# Designing a nanobody against a bacterial four helix bundle protein

The target is a four helix bundle protein from bacteria.

Target sequence: MTDAEDLRGRTKAFALRVIVMYSALSRRDPAQVLGRQVLRSATSVGANYREAQRGRSKAEFIAKIGDCLKELDETAYWLALLEEAAIVPAAKLVALRDECNQLLAIFTAISKKAKG

Starting nanobody (VHH), numbered sequentially along the chain: QVQLQESGGGLVQAGGSLRLSCAASGTSYRINIMGWYRQAPGKERELVASITSGGRTFYADSVKGRFTISRDNAKNTVYLQMNSLKPEDTAVYYCAVLEADLDTFINVYLYWGQGTQVTVSS

All structures and outcomes here are computed predictions rather than measurements, and real binding may differ.

1. The first candidate makes the substitution R56->D in the binder's CDR2, where the arginine lies against target R27 despite their shared positive charge. This binder is predicted to bind less well than the parent sequence, meaning the best design so far. It cannot be placed on the target with confidence, so the contacts offer no explanation for why an opposite charge fails to help. R56 stays.

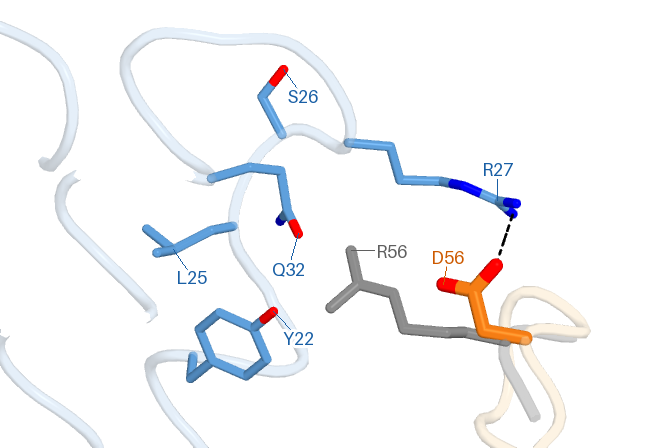
R56->D, with the old side chain in gray, the new one in orange, and target residues including Y22, R27 and Q32 in blue. In every panel, a dashed line is a polar contact in that particular model; the discussion ignores those that don't recur across predictions.

2. L102->V shortens a CDR3 side chain that only grazes target V20 and K92. The model suggests that affinity remains about where it was. Valine makes the same light contacts, although binder I33 comes off target S23. A smaller nonpolar residue seems adequate here, but with no gain the parent sequence is unchanged.

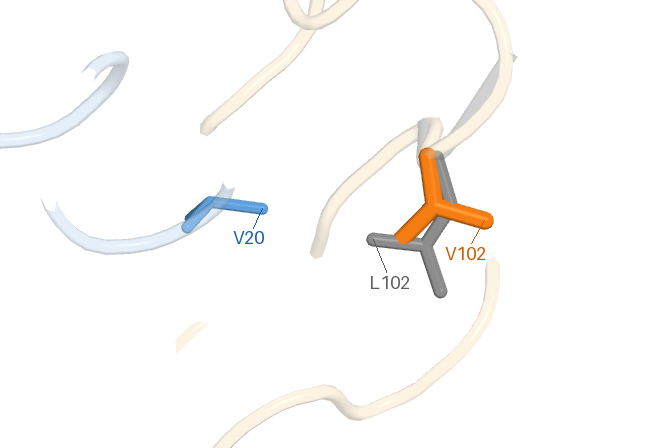
The binder's L102->V substitution beside target V20.

3. L102->G removes that side chain altogether, including the atoms that brush target V20 and K92. With this change, the binder is expected to grip the target more loosely than the parent sequence does. No reliable bound arrangement emerges. Glycine may make CDR3 too flexible, or remove nonpolar bulk that supports the loop, and L102 is retained.

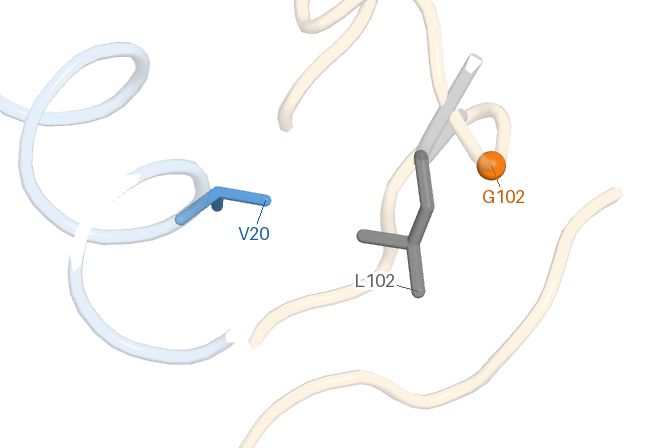
The binder's L102->G substitution beside target V20.

4. I106->T puts a smaller, more polar residue at a CDR3 position that rests on target A95. The resulting binder outperforms the parent sequence in predicted binding, and T106 is carried forward. Threonine only skims target R17 and A95, so tighter packing does not explain the gain. Perhaps a hydroxyl group suits this partly exposed spot.

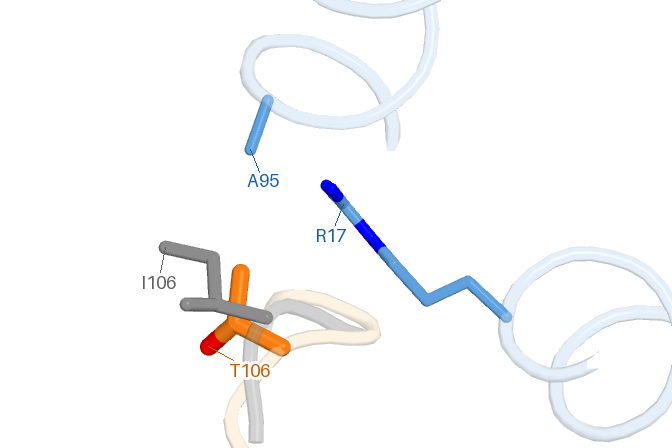
Close-up of I106->T with target R17 and A95.

5. This candidate pairs N32->I in CDR1 with G54->D in CDR2. Binder N32 leans on target V20 and hydrogen bonds to S23, while G54 is just within reach of target R27. Modelled affinity falls far below that of the parent sequence, no convincing complex forms, and both substitutions are dropped. Isoleucine cannot make the side-chain hydrogen bond, and aspartate may disturb CDR2, but their effects cannot be separated.

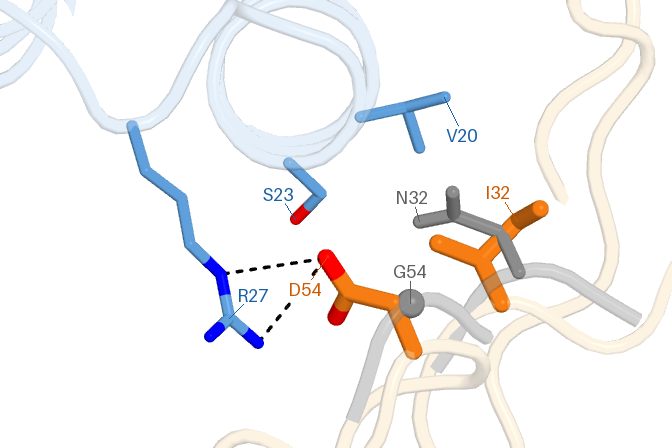
N32->I and G54->D with target V20, S23 and R27.

6. I33->V trims a carbon from a CDR1 side chain that sits against target S23. Once trimmed, the binder is predicted to hold the target less tightly. Valine keeps no consistent contact with the target, which suggests that isoleucine's extra length is needed to reach the helix. I33 remains.

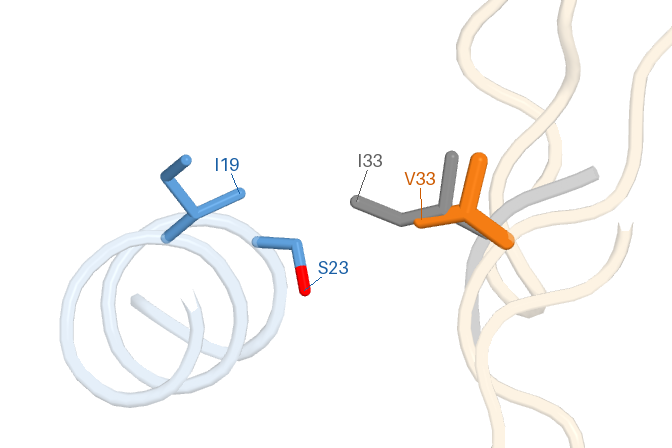
Close-up of I33->V with target I19 and S23.

7. Next come T52->V in CDR2 and L98->I in CDR3. The threonine lightly touches target S23, and the leucine rests against target V20. The binder carrying both is predicted to bind better and becomes the parent sequence. V52 now fits against S23, while I98 only brushes target L16 and V20. Replacing a hydroxyl with a methyl may improve the fit at position 52, though this candidate alone cannot assign the credit.

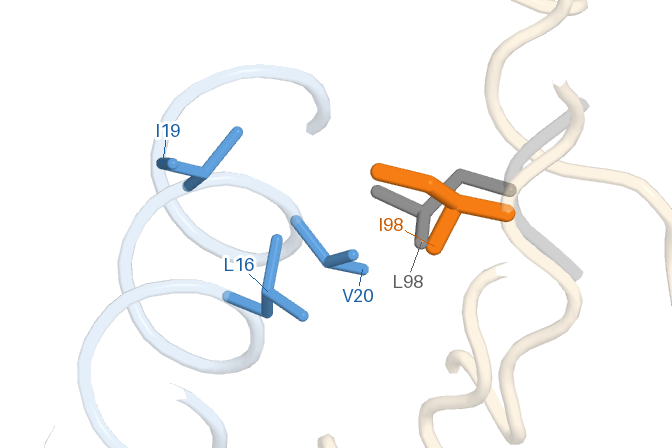
Close-up of L98->I with target L16, I19 and V20.

8. T104->V and F105->I alter neighboring CDR3 residues. T104 has only glancing contact with target K92 and A95, whereas F105 nestles among target V20, M21, A24, K92, L93 and L96 and makes a backbone hydrogen bond to R17. The model suggests far lower affinity and finds no dependable placement, so neither is kept. Isoleucine may be unable to fill the ring's space between the helices, although T104->V could also contribute.

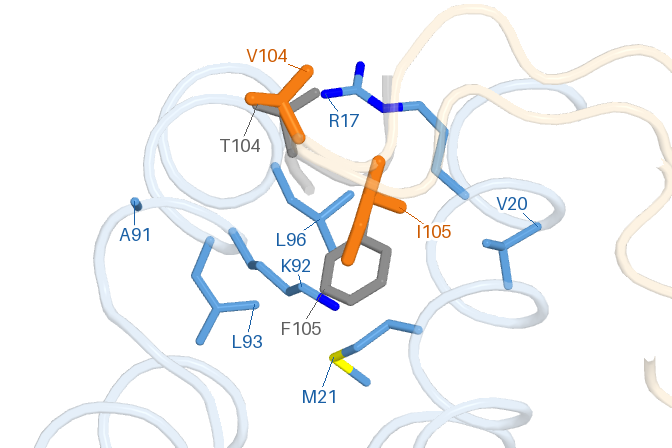
T104->V and F105->I with target residues including R17, V20, M21, K92 and L93.

9. V108->I enlarges a CDR3 residue seated against target L16, R17 and V20. After this substitution, the expected grip is looser than that of the parent sequence. Isoleucine keeps R17 and V20 but loses L16, and binder F105 loses target A24. The extra carbon probably nudges the loop out of a close fit, so V108 stays.

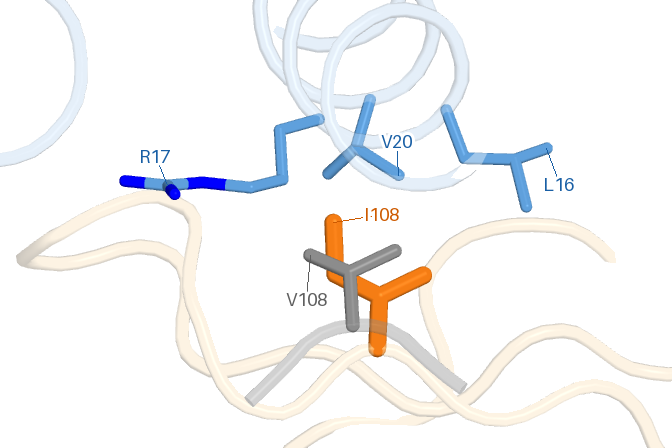
Close-up of V108->I with target L16, R17 and V20.

10. I98->M places a longer, unbranched side chain where isoleucine skims target L16 and V20. This candidate underperforms the parent sequence in predicted binding and is set aside. Methionine does settle against V20, but binder F105 again parts from target A24. A closer contact here may come at the expense of the fit elsewhere in CDR3.

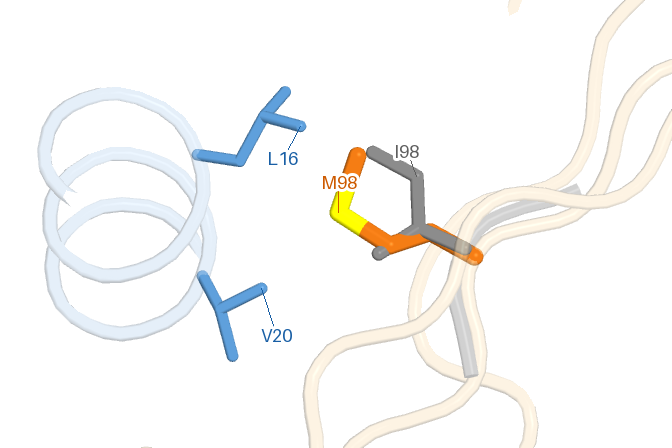
The binder's I98->M substitution near target L16 and V20.

11. L102->K introduces a positive charge where leucine grazes target V20 and K92. Computed affinity is lower than before, so leucine is kept. The lysine retains only a faint contact with K92, and binder F105 pulls away from target A24 and L93. Repulsion between the lysines, or the loss of nonpolar support, could be shifting the loop.

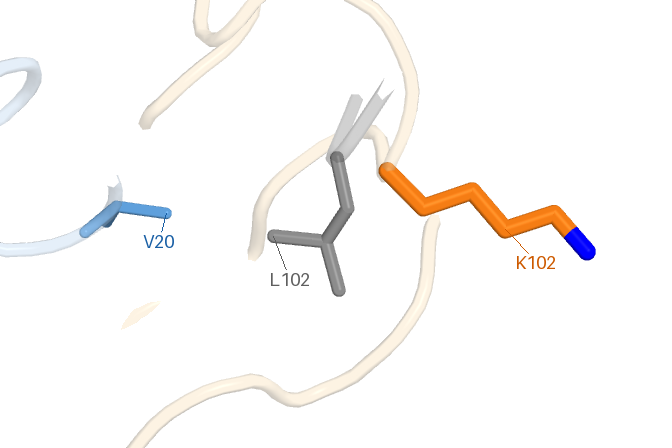
The binder's L102->K substitution beside target V20.

12. A100->Q replaces a small CDR3 residue lying directly against target V20 with a long, polar one. With glutamine in place, the binder is expected to grip far more loosely, and its position on the target becomes uncertain. There is probably little room here, and a valine surface offers an amide no hydrogen bond partner. A100 is retained.

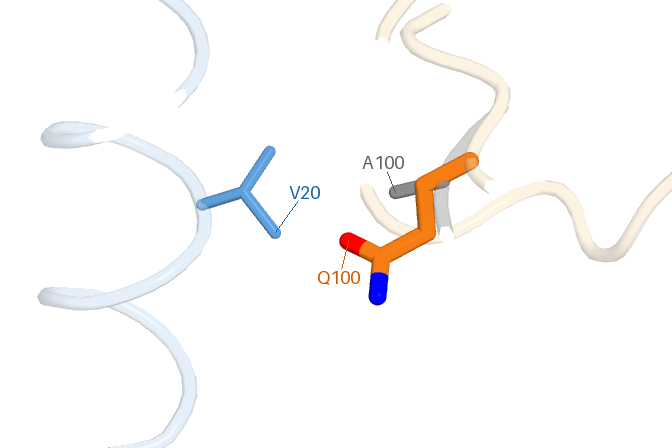
Close-up of A100->Q with target V20.

13. F105->E puts a carboxylate in place of the ring surrounded by target V20, M21, A24, K92, L93 and L96, at the residue with the backbone hydrogen bond to R17. This binder is predicted to fall far short of the parent sequence, with no trustworthy bound structure. Losing the ring and bringing a charge into a largely nonpolar groove are both likely to be costly. F105 stays.

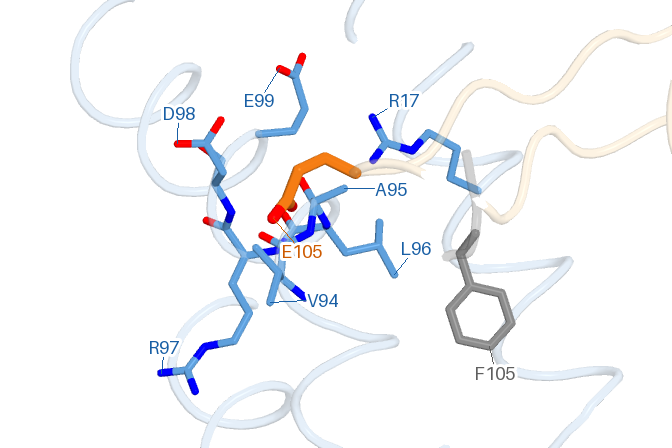
The F105->E variant laid onto the earlier design's pose, with target residues including R17, A95 and L96.

14. G54->N adds an amide side chain at a CDR2 position with no lasting target contact. The model suggests higher affinity than before, and N54 joins the parent sequence. It hydrogen bonds to the backbone of target S23. Binder I33 now meets S23 and R56 meets target Y22, while binder N32 and F105 give up their packing against target V20 and A24, respectively. The new bond plausibly anchors CDR2 near the end of the helix.

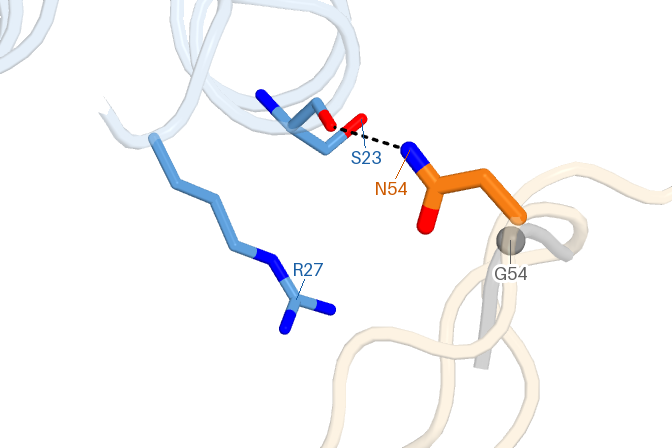
Close-up of G54->N with target S23 and R27.

15. R56->D returns in this new setting, where the arginine hydrogen bonds to target Y22 and Q32 and lies against Y22 and the like-charged R27. Once the swap is made, the predicted grip loosens, so R56 is kept. Aspartate forms a salt bridge with R27, but the arginine's hydrogen bonds are gone, and binder I33 and N54 lose their hold on target S23. Binder F105 also trades target L93 for A24 and L96. Arginine's reach and hydrogen bonding appear to be worth more than a complementary charge.

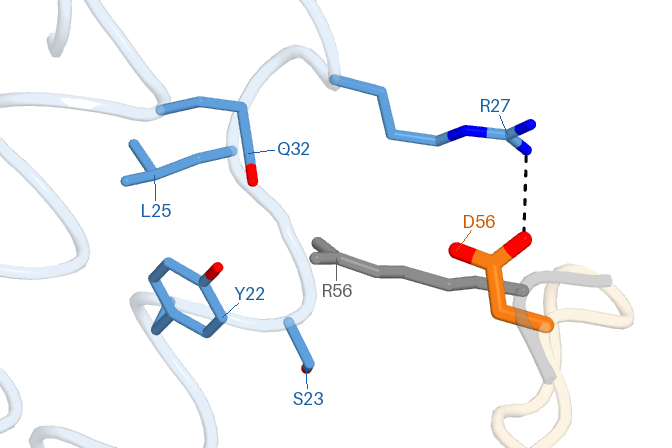
R56->D with target residues including Y22, S23, R27 and Q32.

16. G55->R in CDR2 is combined with F105->A in CDR3. G55 just brushes target R27, while F105 presses against target M21, V20, K92 and L93 and makes its backbone hydrogen bond to R17. The pair is predicted to bind far worse than the parent sequence, yields no credible complex, and is discarded. Removing the ring is a plausible cause, but the added arginine near R27 may share the blame.

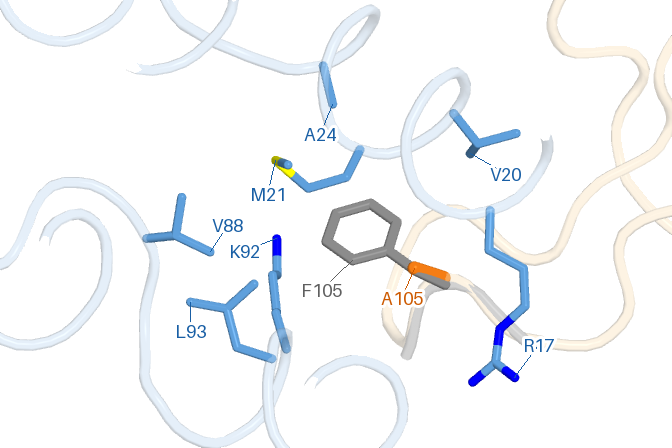
F105->A with target residues including R17, V20, M21, K92 and L93.

17. T104->Y puts a large aromatic residue where threonine lightly touches target K92 and A95. Modelled affinity ends up lower, and T104 stays. Tyrosine rests on target A91, binder L102 gains a backbone hydrogen bond to K92, and F105 exchanges target L93 for L96. The added contacts do not explain the decline, though the shift around F105 might.

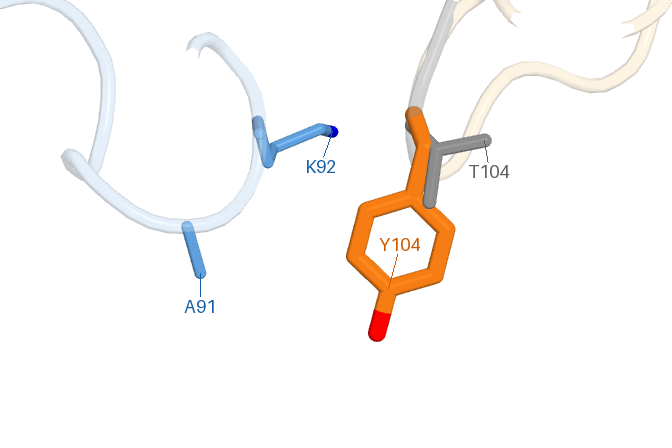
Close-up of T104->Y with target A91 and K92.

18. N32->Q lengthens the CDR1 amide that hydrogen bonds to target S23. With this substitution, the binder is expected to grip more tightly, and it becomes the parent sequence. Glutamine preserves the bond to S23, while binder N54 loses its bond to the S23 backbone and R56 no longer lies against target Y22. The longer side chain may allow a more relaxed geometry, but the contacts alone do not account for the gain.

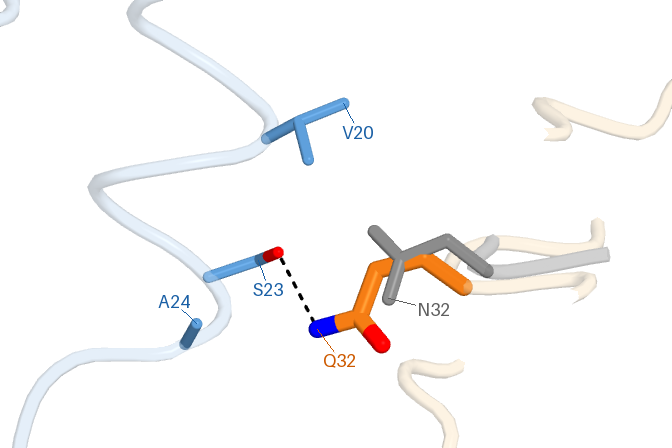
The binder's N32->Q substitution with target V20, S23 and A24.

19. I98->L restores the original CDR3 residue where isoleucine grazes target L16 and V20. This binder roughly matches the parent sequence in predicted binding, so I98 remains. Leucine sits more firmly against L16, yet either branched side chain seems to serve. That points to T52->V as the likelier source of the gain in candidate 7, although the surrounding sequence has since changed.

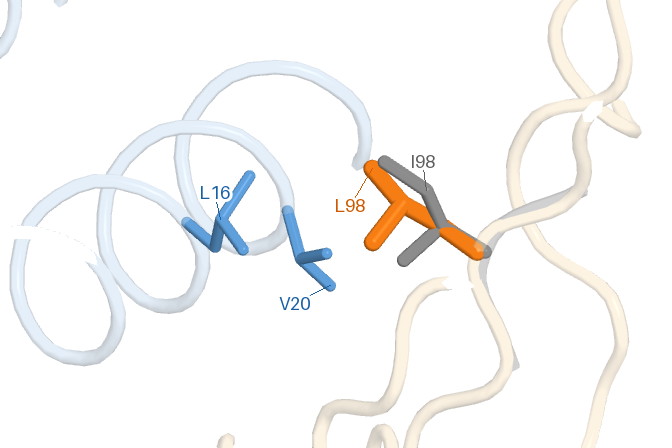
Close-up of I98->L with target L16 and V20.

The best design overall is candidate 18, which carries N32->Q, T52->V, G54->N, L98->I and I106->T. Its interface is modelled with confidence, and it is predicted to bind far better than the starting nanobody.

Final sequence: QVQLQESGGGLVQAGGSLRLSCAASGTSYRIQIMGWYRQAPGKERELVASIVSNGRTFYADSVKGRFTISRDNAKNTVYLQMNSLKPEDTAVYYCAVIEADLDTFTNVYLYWGQGTQVTVSS

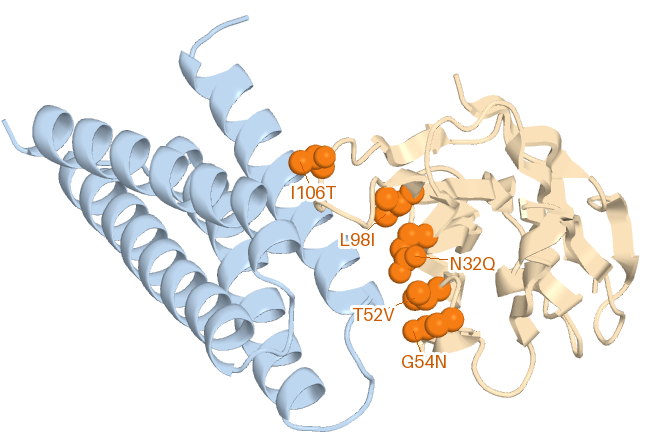
The whole final complex, with the target in pale blue, the binder in pale orange, and side chains that differ from the start as orange spheres.

The predictions favor a binder that lays closely fitting nonpolar CDR3 side chains across the target's helices. Binder F105 sits among target M21, A24, K92 and L93, with a backbone hydrogen bond to R17, and every candidate that replaces this ring fares far worse. A small alanine at binder position 100 suits target V20, and valine at 108 fits against target L16, R17 and V20. At the margins, the binder does best with leucine or isoleucine at 98, leucine or valine at 102, and threonine at 104 and 106.

Around target S23, the predictions favor a mix of hydrogen bonding and packing: glutamine at binder position 32, isoleucine at 33 and probably valine at 52. Asparagine is preferred to glycine at 54, even though its hydrogen bond does not persist in the final design. Binder R56, which lies against target R27 and hydrogen bonds to target Q32, is preferred to aspartate despite the neighboring positive charge.

The changes to avoid, as far as these predictions go, are extra bulk at binder positions 100, 104 and 108, methionine at 98, a shorter side chain at 33, glycine or lysine at 102, and a negative charge in place of F105. A new salt bridge or packing contact is no guarantee of better predicted binding, and needs to be weighed against the contacts it displaces.